Minibinder design against a MEDS domain-containing protein

The site on this MEDS domain-containing protein, from the Cyanobacteriota/Melainabacteria group, posed a mixed chemical problem. Its helices presented leucine, phenylalanine and valine among lysines, arginines and glutamates, so a binder had to cover a greasy patch while accommodating charges of both signs. All structures and binding outcomes described here were computed, not measured.

Target sequence: MHDEDHYRSLKTHMNGLRVHDHVCMAYEDREQQVTAIAQFVKAGIELGEKCIYVCDKLNAEFVLKVLKETGLDVETLLENGALEVLTPEEFYLRNGKFDAEDVITQGRLIIADTLRKGFKALRCACDMSWAKTYKIPPKALIDYEAKVSCLFEDKLVSICQYNTHLFDDQTLNTLLQNHPVTIHGGDIVYRPQLAPATTHVPMGHEQSA

Starting binder, 66 residues: MMTPREQRQEALRQRVLELFDQAMFDAMLEHLDALDPNYSMDALEALIEEFERVQYRVAGVPAGRL

Predicted complex (target, then binder):
């Protein structure tokens, strides 16, 4: 069911995400992808957080347009640094190749800078389609996601978005099962045993086995 | 003189400019070229239609009514 109830649920879930949440989202179409990111960013701006969106240029242009049309002063947010857009080449592939330790080190530096500038936290949204484009082995991607979990004891909330048409079912299931918060379709699942000790459980969460 | 392909591309560009902007059109072309340098104008039109549908659904306002 990909109707209005599905999108209403997605927006509600995105609005409930808070600092320390390490989120993996599997999306099936651009509507889900953009709806989630627009709500995630808007919530962060309202909470006084710095938002970083890592995506390709096409998605960046469109998401910025959507944010502008739904009431955010995007130009001011970009100018003052509350919103920043990066390509995968600028964030994940800074030296021309994927280096998980470099990404984690940069993450720590960005979080520290974010807090120093007076933001309440770092809110990062990342589309992971680049991993297929650059032919990153699934094991390397899964290992990276496990390693990056250490950053979530700090003032970080992040969502990694995976296009279900680009990744096989085995890889997607492994990624989803290894994240403390996952969103697929209109459903959100919390796995408290994988979360940092400081993580809250948002209202409306339904426990699953 | 423009070829039929170039004429169709220009018409699609005008459609994008009515609903979005030149930056979006340039990004669409770059995206398609990266996937298949020989992309068809049908592929470009399908991408434009996808963004039009998503714009209406997510923002609640058709782009051409800005």
């Amino acid at each position: 069911m990909h109707d209005e109830d599905h999108y209403r649920s997605l927006k509600t879930h995105m609005n409930g995400l808070r600092v320390h949440d390490h989120v993996c989202m599997a999306y099936e179409d651009r509507e889900q992808q953009v709806t989630a990111i627009a709500q995630f960013v808007k919530a962060g701006i309202e909470l006084g957080e710095k938002c970083i969106y890592v995506c390709d240029k096409l998605n960046a242009e469109f998401v910025l347009k959507v944010l502008k049309e739904t009431g955010l002063d995007v130009e001011t947010l970009l100018e003052n640094g509350a919103l920043e857009v990066l390509t995968p080449e600028e964030f994940y592939l800074r030296n021309g190749k994927f280096d998980a330790e470099d990404v984690i080190t940069q993450g720590r530096l960005i979080i520290a800078d974010t807090l120093r500038k007076g933001f309440k936290a770092l809110r990062c949204a990342c589309d992971m389609s680049w991993a297929k484009t650059y032919k990153i082995p699934p094991k390397a991607l899964i290992d990276y996601e496990a390693k990056v979990s250490c950053l979530f004891e700090d003032k970080l909330v992040s969502i990694c978005q995976y296009n279900t048409h680009l990744f096989d079912d085995q890889t997607l299931n492994t990624l989803l099962q290894n994240h403390p918060v996952t969103i697929h379709g209109g459903d959100i699942v919390y796995r408290p045993q994988l979360a940092p000790a400081t993580t809250h459980v948002p209202m409306g969460h339904e426990q699953s086995a | 003189m423009m070829t039929p392909r170039e004429q169709r591309q220009e018409a699609l560009r005008q459609r994008v400019l009515e609903l979005f902007d030149q930056a979006m059109f340039d990004a669409m072309l770059e995206h398609l070229d990266a996937l298949d340098p020989n992309y068809s104008m049908d592929a470009l039109e399908a991408l434009i239609e996808e963004f039009e549908r998503v714009q209406y659904r997510v923002a609640g306002v058709p782009a051409g009514r800005l």

The binder's second and third helices made most of the starting contacts, around target Leu58 and Phe62. Each candidate carried one or more swaps in the template, meaning the best binder up to that point.

1. This candidate had isoleucine in place of Val54, and leucine in place of both Pro62 and Arg65. Val54, in the third helix, lay against target Arg30, Glu31, Val34 and Phe62; the other two had no consistent partner. The combination was predicted to be severely damaging. The model could not place the binder reliably, and no single swap could be blamed.

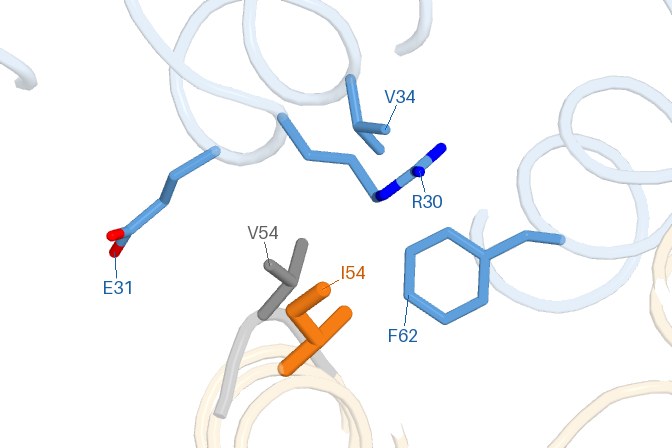
Isoleucine (orange) in place of Val54 (gray), overlaid on the template's pose, with target Arg30, Glu31, Val34 and Phe62 (blue). Throughout, dashed lines are the polar contacts of just the one model drawn; a bond that most other predictions lack is treated as absent in the text.

2. Glutamine went in place of Met28, arginine in place of Gln55 and asparagine in place of Ala59. Gln55 had touched target Phe62 and hydrogen-bonded to Glu69, while Met28 grazed target Leu58 and Ala59 grazed target Glu69 and Thr70. By the model, this candidate was far less likely to bind. It yielded no dependable structure to explain why.

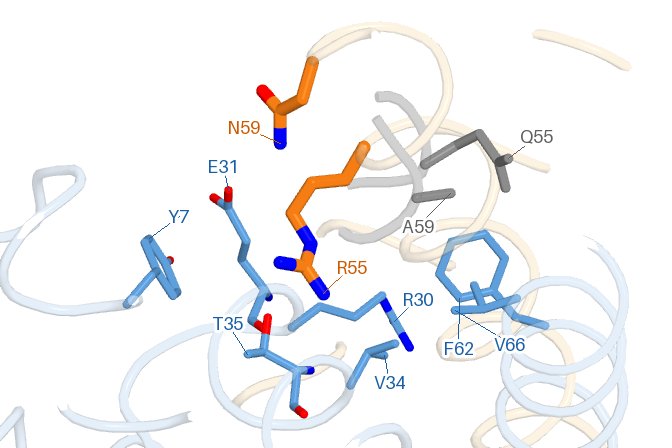
Arginine in place of Gln55 and asparagine in place of Ala59, overlaid near target Val34, Phe62 and Val66.

3. The swaps were threonine in place of Ala27, leucine in place of Phe51 and serine in place of Leu66. Ala27 had rested on target Leu58, and Phe51 on target Arg30, Leu58 and Phe62; the terminal Leu66 had no steady contact. Together they were predicted to be very damaging, leaving the pose uncertain. Losing the central aromatic ring may have contributed.

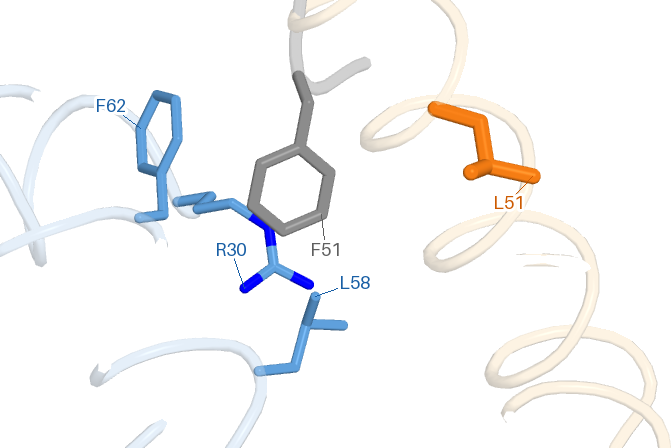
Leucine in place of Phe51, overlaid near target Arg30, Leu58 and Phe62.

4. Leucine was put in place of both Ala27 and Glu30, with methionine in place of Gln55. Their respective target partners had been Leu58, Lys57 through a salt bridge, and Phe62 with Glu69. Modelled binding became far less likely, with no convincing pose. Two polar interactions had been removed at once, and either loss might have mattered.

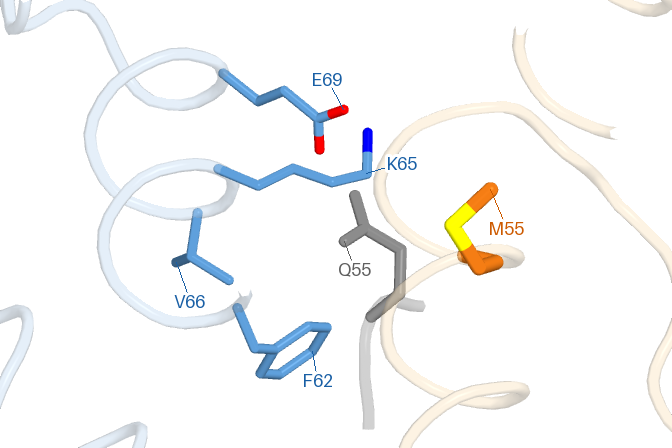
Methionine in place of Gln55, overlaid near target Phe62, Lys65, Val66 and Glu69.

5. This candidate carried arginine in place of Leu19, isoleucine in place of Ala23 and glutamate in place of Met28. The originals, in the first two helices, only brushed target Lys65, Glu61 and Leu58, respectively. The set was predicted to be highly damaging, and the binder found no settled position. Charges replacing nonpolar side chains may have disturbed its own packing.

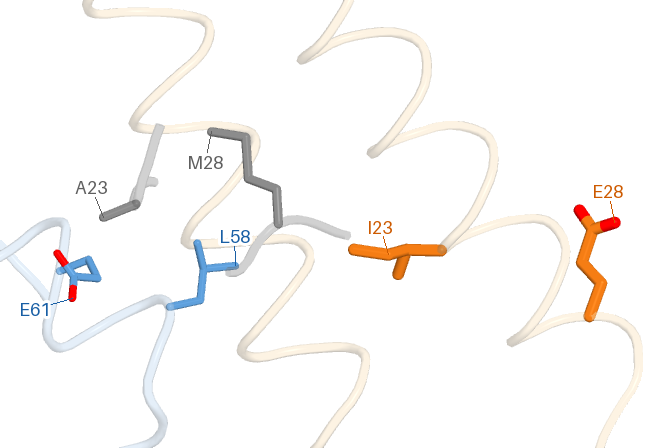
Glutamate in place of Met28 and isoleucine in place of Ala23, overlaid near target Leu58 and Glu61.

6. Leucine in place of Glu30, the second-helix partner of target Lys57, was tried alone. The candidate was much less likely to bind, by the model, and its pose was unreliable. Leucine cannot form a salt bridge, which suggested that this charge pair helped position the helix.

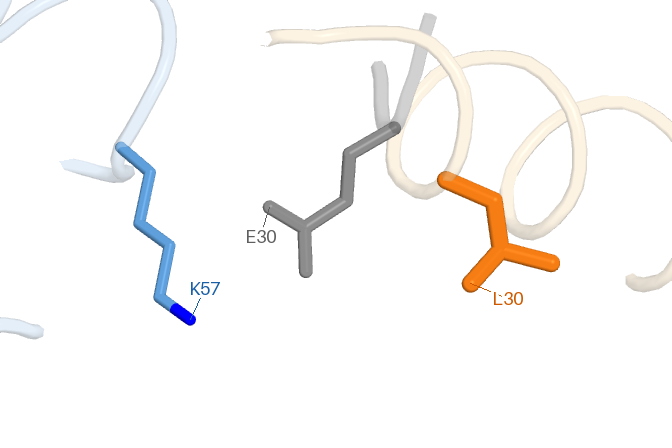
Leucine in place of Glu30, with target Lys57.

7. The template, still the starting binder, received isoleucine in place of Val54, phenylalanine in place of Gln55 and leucine in place of Pro62. Val54 had touched target Arg30, Glu31, Val34 and Phe62, Gln55 had met target Phe62 and Glu69, and Pro62 had no regular partner. This was predicted to be advantageous and became the template. Phe55 spread across target Phe62, Lys65, Val66 and Glu69, and Leu62 reached target Gln39 and Thr70. Ile54 lost target Val34, while binder Leu47 and Glu50 lost some packing. The new ring plausibly covered the nonpolar patch better, though the swaps were not separated here.

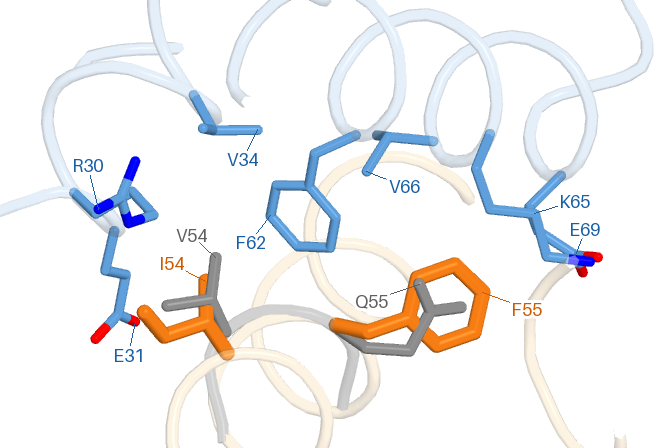
Isoleucine in place of Val54 and phenylalanine in place of Gln55, with target Arg30, Glu31, Phe62, Lys65, Val66 and Glu69.

8. Tryptophan went in place of Glu30, which paired with target Lys57. The predicted damage was large, and no trustworthy pose emerged. A big ring apparently could not substitute for the carboxylate.

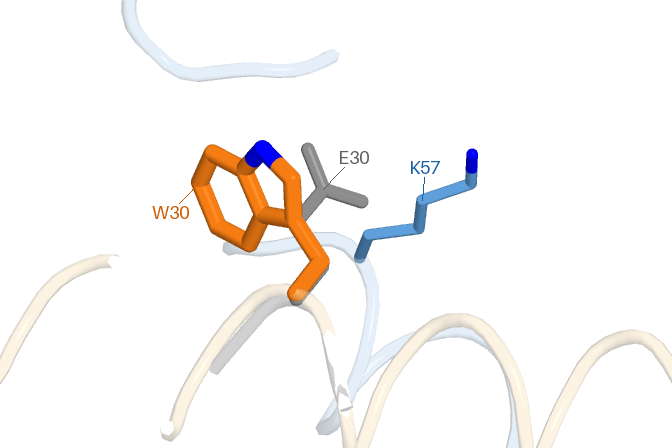
Tryptophan in place of Glu30, overlaid near target Lys57.

9. Alanine was tried in place of Phe55, whose ring covered target Phe62, Lys65, Val66 and Glu69. By the model, this candidate was less likely to bind. Ala55 reached only target Phe62, and a new salt bridge from binder Arg53 to target Glu31 did not compensate. The ring's broad coverage therefore seemed useful in itself.

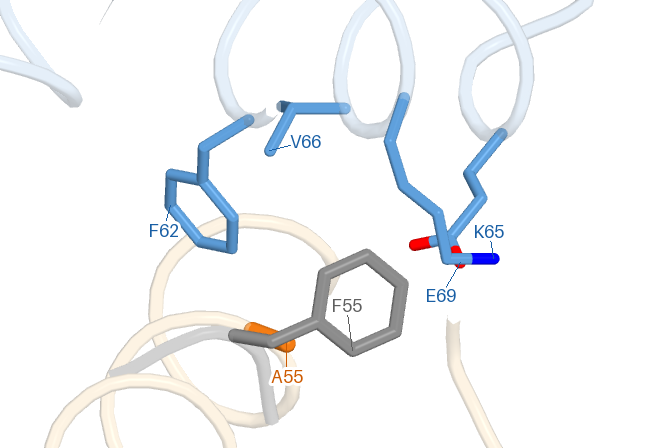
Alanine in place of Phe55, with target Phe62, Lys65, Val66 and Glu69.

10. The swaps were glutamate in place of Gln22, leucine in place of Met24 and proline in place of Leu62. Gln22 had no stable contact, Met24 lay on target Leu58, Glu61 and Phe62, and Leu62 on target Gln39 and Thr70. They were predicted to be tolerated, without gain, so the template stayed. Glu22 and Pro62 made no lasting contacts, and Leu24 lost target Leu58. Binder Glu50, Ile54 and Arg57 gained interactions with target Arg30, Val34 and Tyr7, respectively, perhaps offsetting the losses.

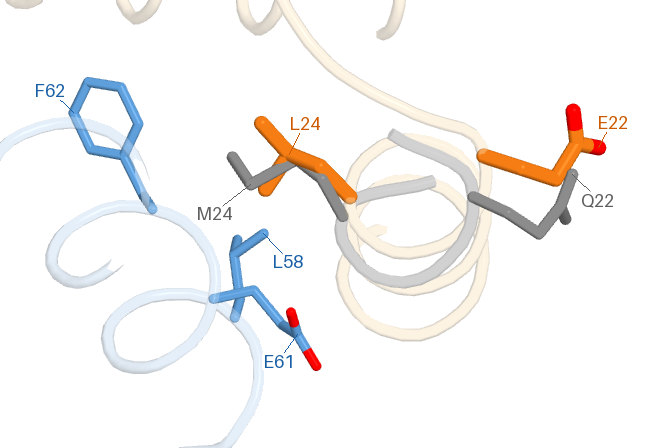
Leucine in place of Met24 and glutamate in place of Gln22, with target Leu58, Glu61 and Phe62.

11. Leucine went in place of Met28, a second-helix residue that skimmed target Leu58. Binding was far less likely in the model, which could not settle on a pose. So slight a contact did not explain this; methionine's flexible, unbranched chain may have mattered within the binder.

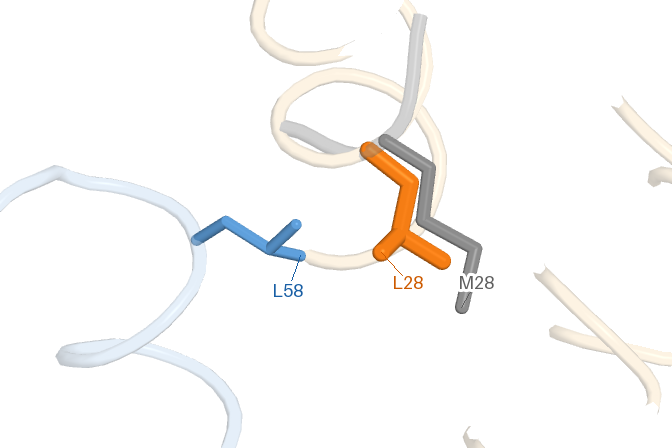
Leucine in place of Met28, overlaid near target Leu58.

12. This candidate had tyrosine in place of Glu30, opposite target Lys57. It was predicted to be severely damaging, with no reliable placement. Like leucine and tryptophan, tyrosine lacks a negative charge, the simplest explanation for all three results.

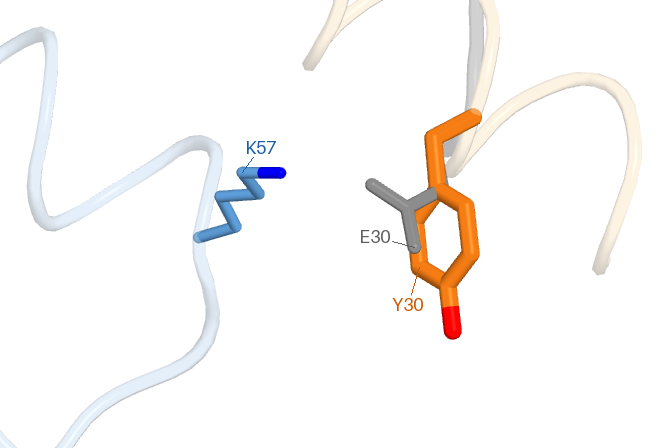
Tyrosine in place of Glu30, overlaid near target Lys57.

13. Methionine was put in place of Ala23, isoleucine in place of Val58 and glutamate in place of Leu62. Ala23 had grazed target Glu61, Val58 had touched target Glu31 and Thr35, and Leu62 target Gln39 and Thr70. The model made this candidate far less likely to bind and gave no firm pose. Crowding or the added charge could have been responsible.

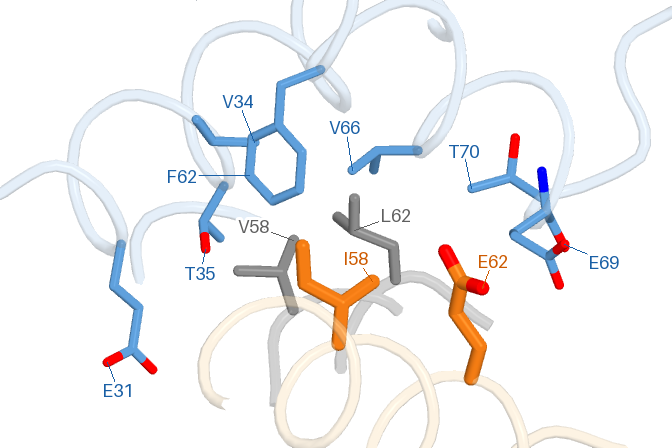
Glutamate in place of Leu62 and isoleucine in place of Val58, overlaid near target Glu31, Val34, Thr35 and Thr70.

14. Glycine went in place of Met24, which lay across target Leu58, Glu61 and Phe62. The swap was predicted to be very damaging, and the complex was left unresolved. Glycine probably both uncovered the nonpolar patch and loosened the second helix.

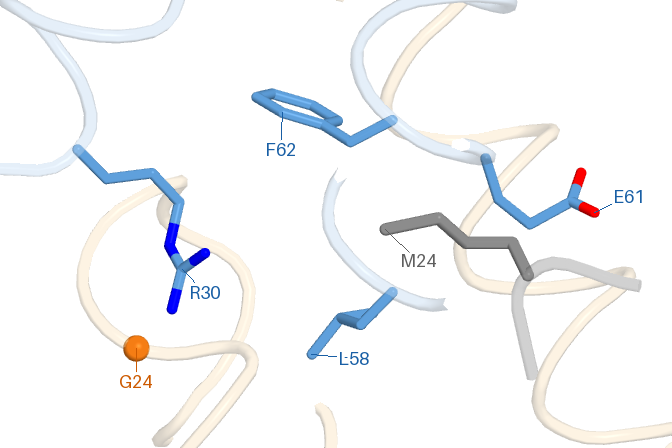
Glycine in place of Met24, overlaid near target Leu58, Glu61 and Phe62.

15. Histidine was tried in place of Phe51, the third-helix ring against target Arg30, Leu58 and Phe62. The candidate was more likely to bind, by the model, and became the template. His51 kept those contacts and added a hydrogen bond to target Arg30. Elsewhere, binder Asp21 settled against target Lys65, and binder Arg57 stopped packing against target Glu31. A polar ring seemed to suit this boundary between greasy and charged surface.

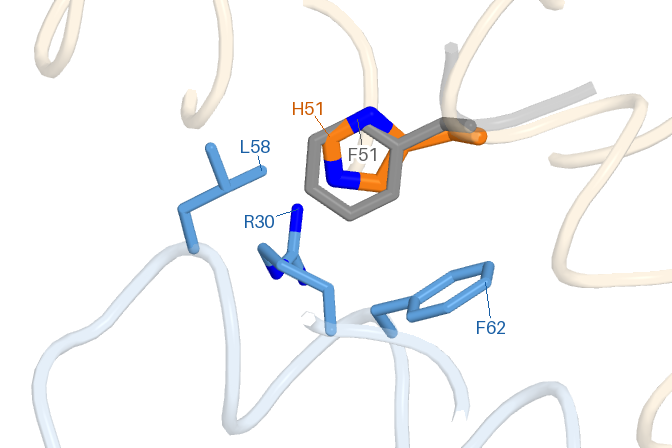
Histidine in place of Phe51, with target Arg30, Leu58 and Phe62.

16. Valine returned in place of Ile54, which now touched target Glu31 and Phe62. The swap was predicted to be tolerated, with no real change, and was not carried forward. Val54 also reached target Arg30, and binder Arg57 regained target Glu31. Isoleucine's extra carbon apparently mattered little.

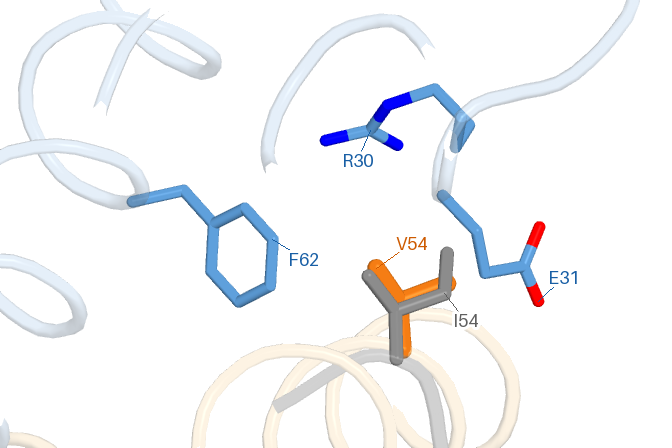
Valine in place of Ile54, with target Arg30, Glu31 and Phe62.

17. Tyrosine went in place of Asp21, a loop residue that formed a salt bridge with target Lys65 but sat near the like-charged target Glu61. Predicted binding became far less likely, without a credible pose. Losing the bridge, or adding bulk, presumably outweighed any relief from repulsion.

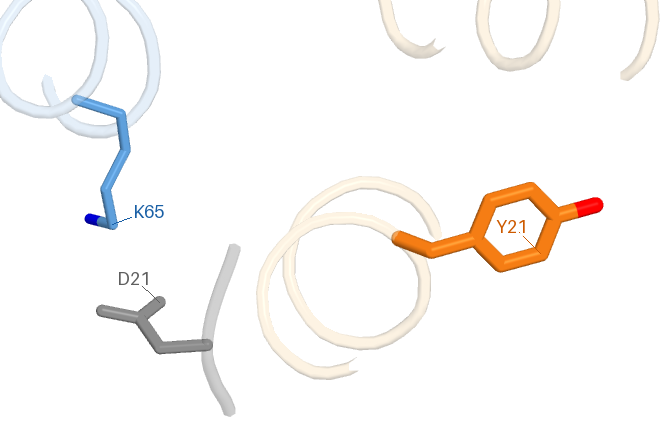
Tyrosine in place of Asp21, overlaid near target Lys65.

18. This candidate had tyrosine in place of Leu47, a third-helix residue in faint contact with target Leu58. The swap was predicted to be highly damaging. Tyr47 pressed against target Leu58, binder Leu19 gained a backbone hydrogen bond to target Lys65, and binder Arg57 met target Glu31. However, binder Asp21 and Glu30 both lost their salt bridges, suggesting that the larger ring had shifted the binder.

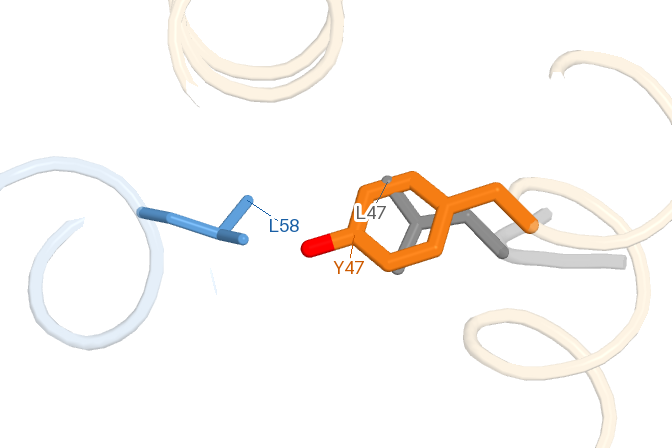
Tyrosine in place of Leu47, with target Leu58.

The best design was candidate 15, which carried His51, Ile54, Phe55 and Leu62. By the model, it was far more likely to bind than the starting binder, and its interface was predicted with confidence.

Final sequence: MMTPREQRQEALRQRVLELFDQAMFDAMLEHLDALDPNYSMDALEALIEEHERIFYRVAGVLAGRL

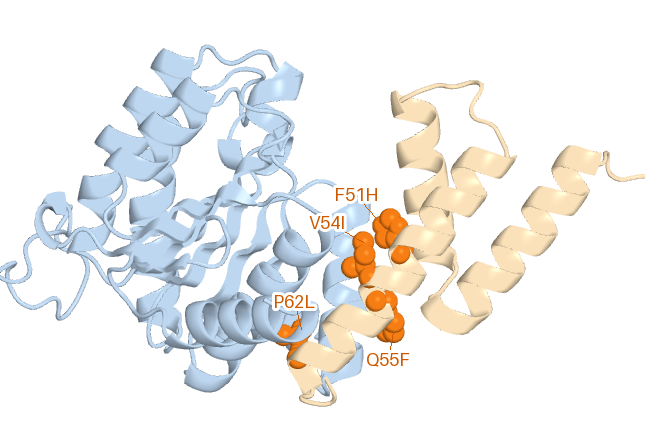
The final complex, with the target pale blue, the binder pale orange and side chains that differ from the start as orange spheres.

The predictions favored close coverage of target Leu58, Phe62 and Val66, bordered by matched charges. On the binder, that meant a sizeable nonpolar residue at 24, histidine at 51 to hydrogen-bond with target Arg30, valine or isoleucine at 54, and phenylalanine at 55. Acidic residues were favored at binder positions 21 and 30, facing target Lys65 and Lys57, whereas the benefit of binder Leu62 was never isolated. The predictions argued against trading those acids for nonpolar or aromatic side chains, against glycine at 24, and against leucine at 28 or tyrosine at 47, where faint contact with the target did not mean freedom to change.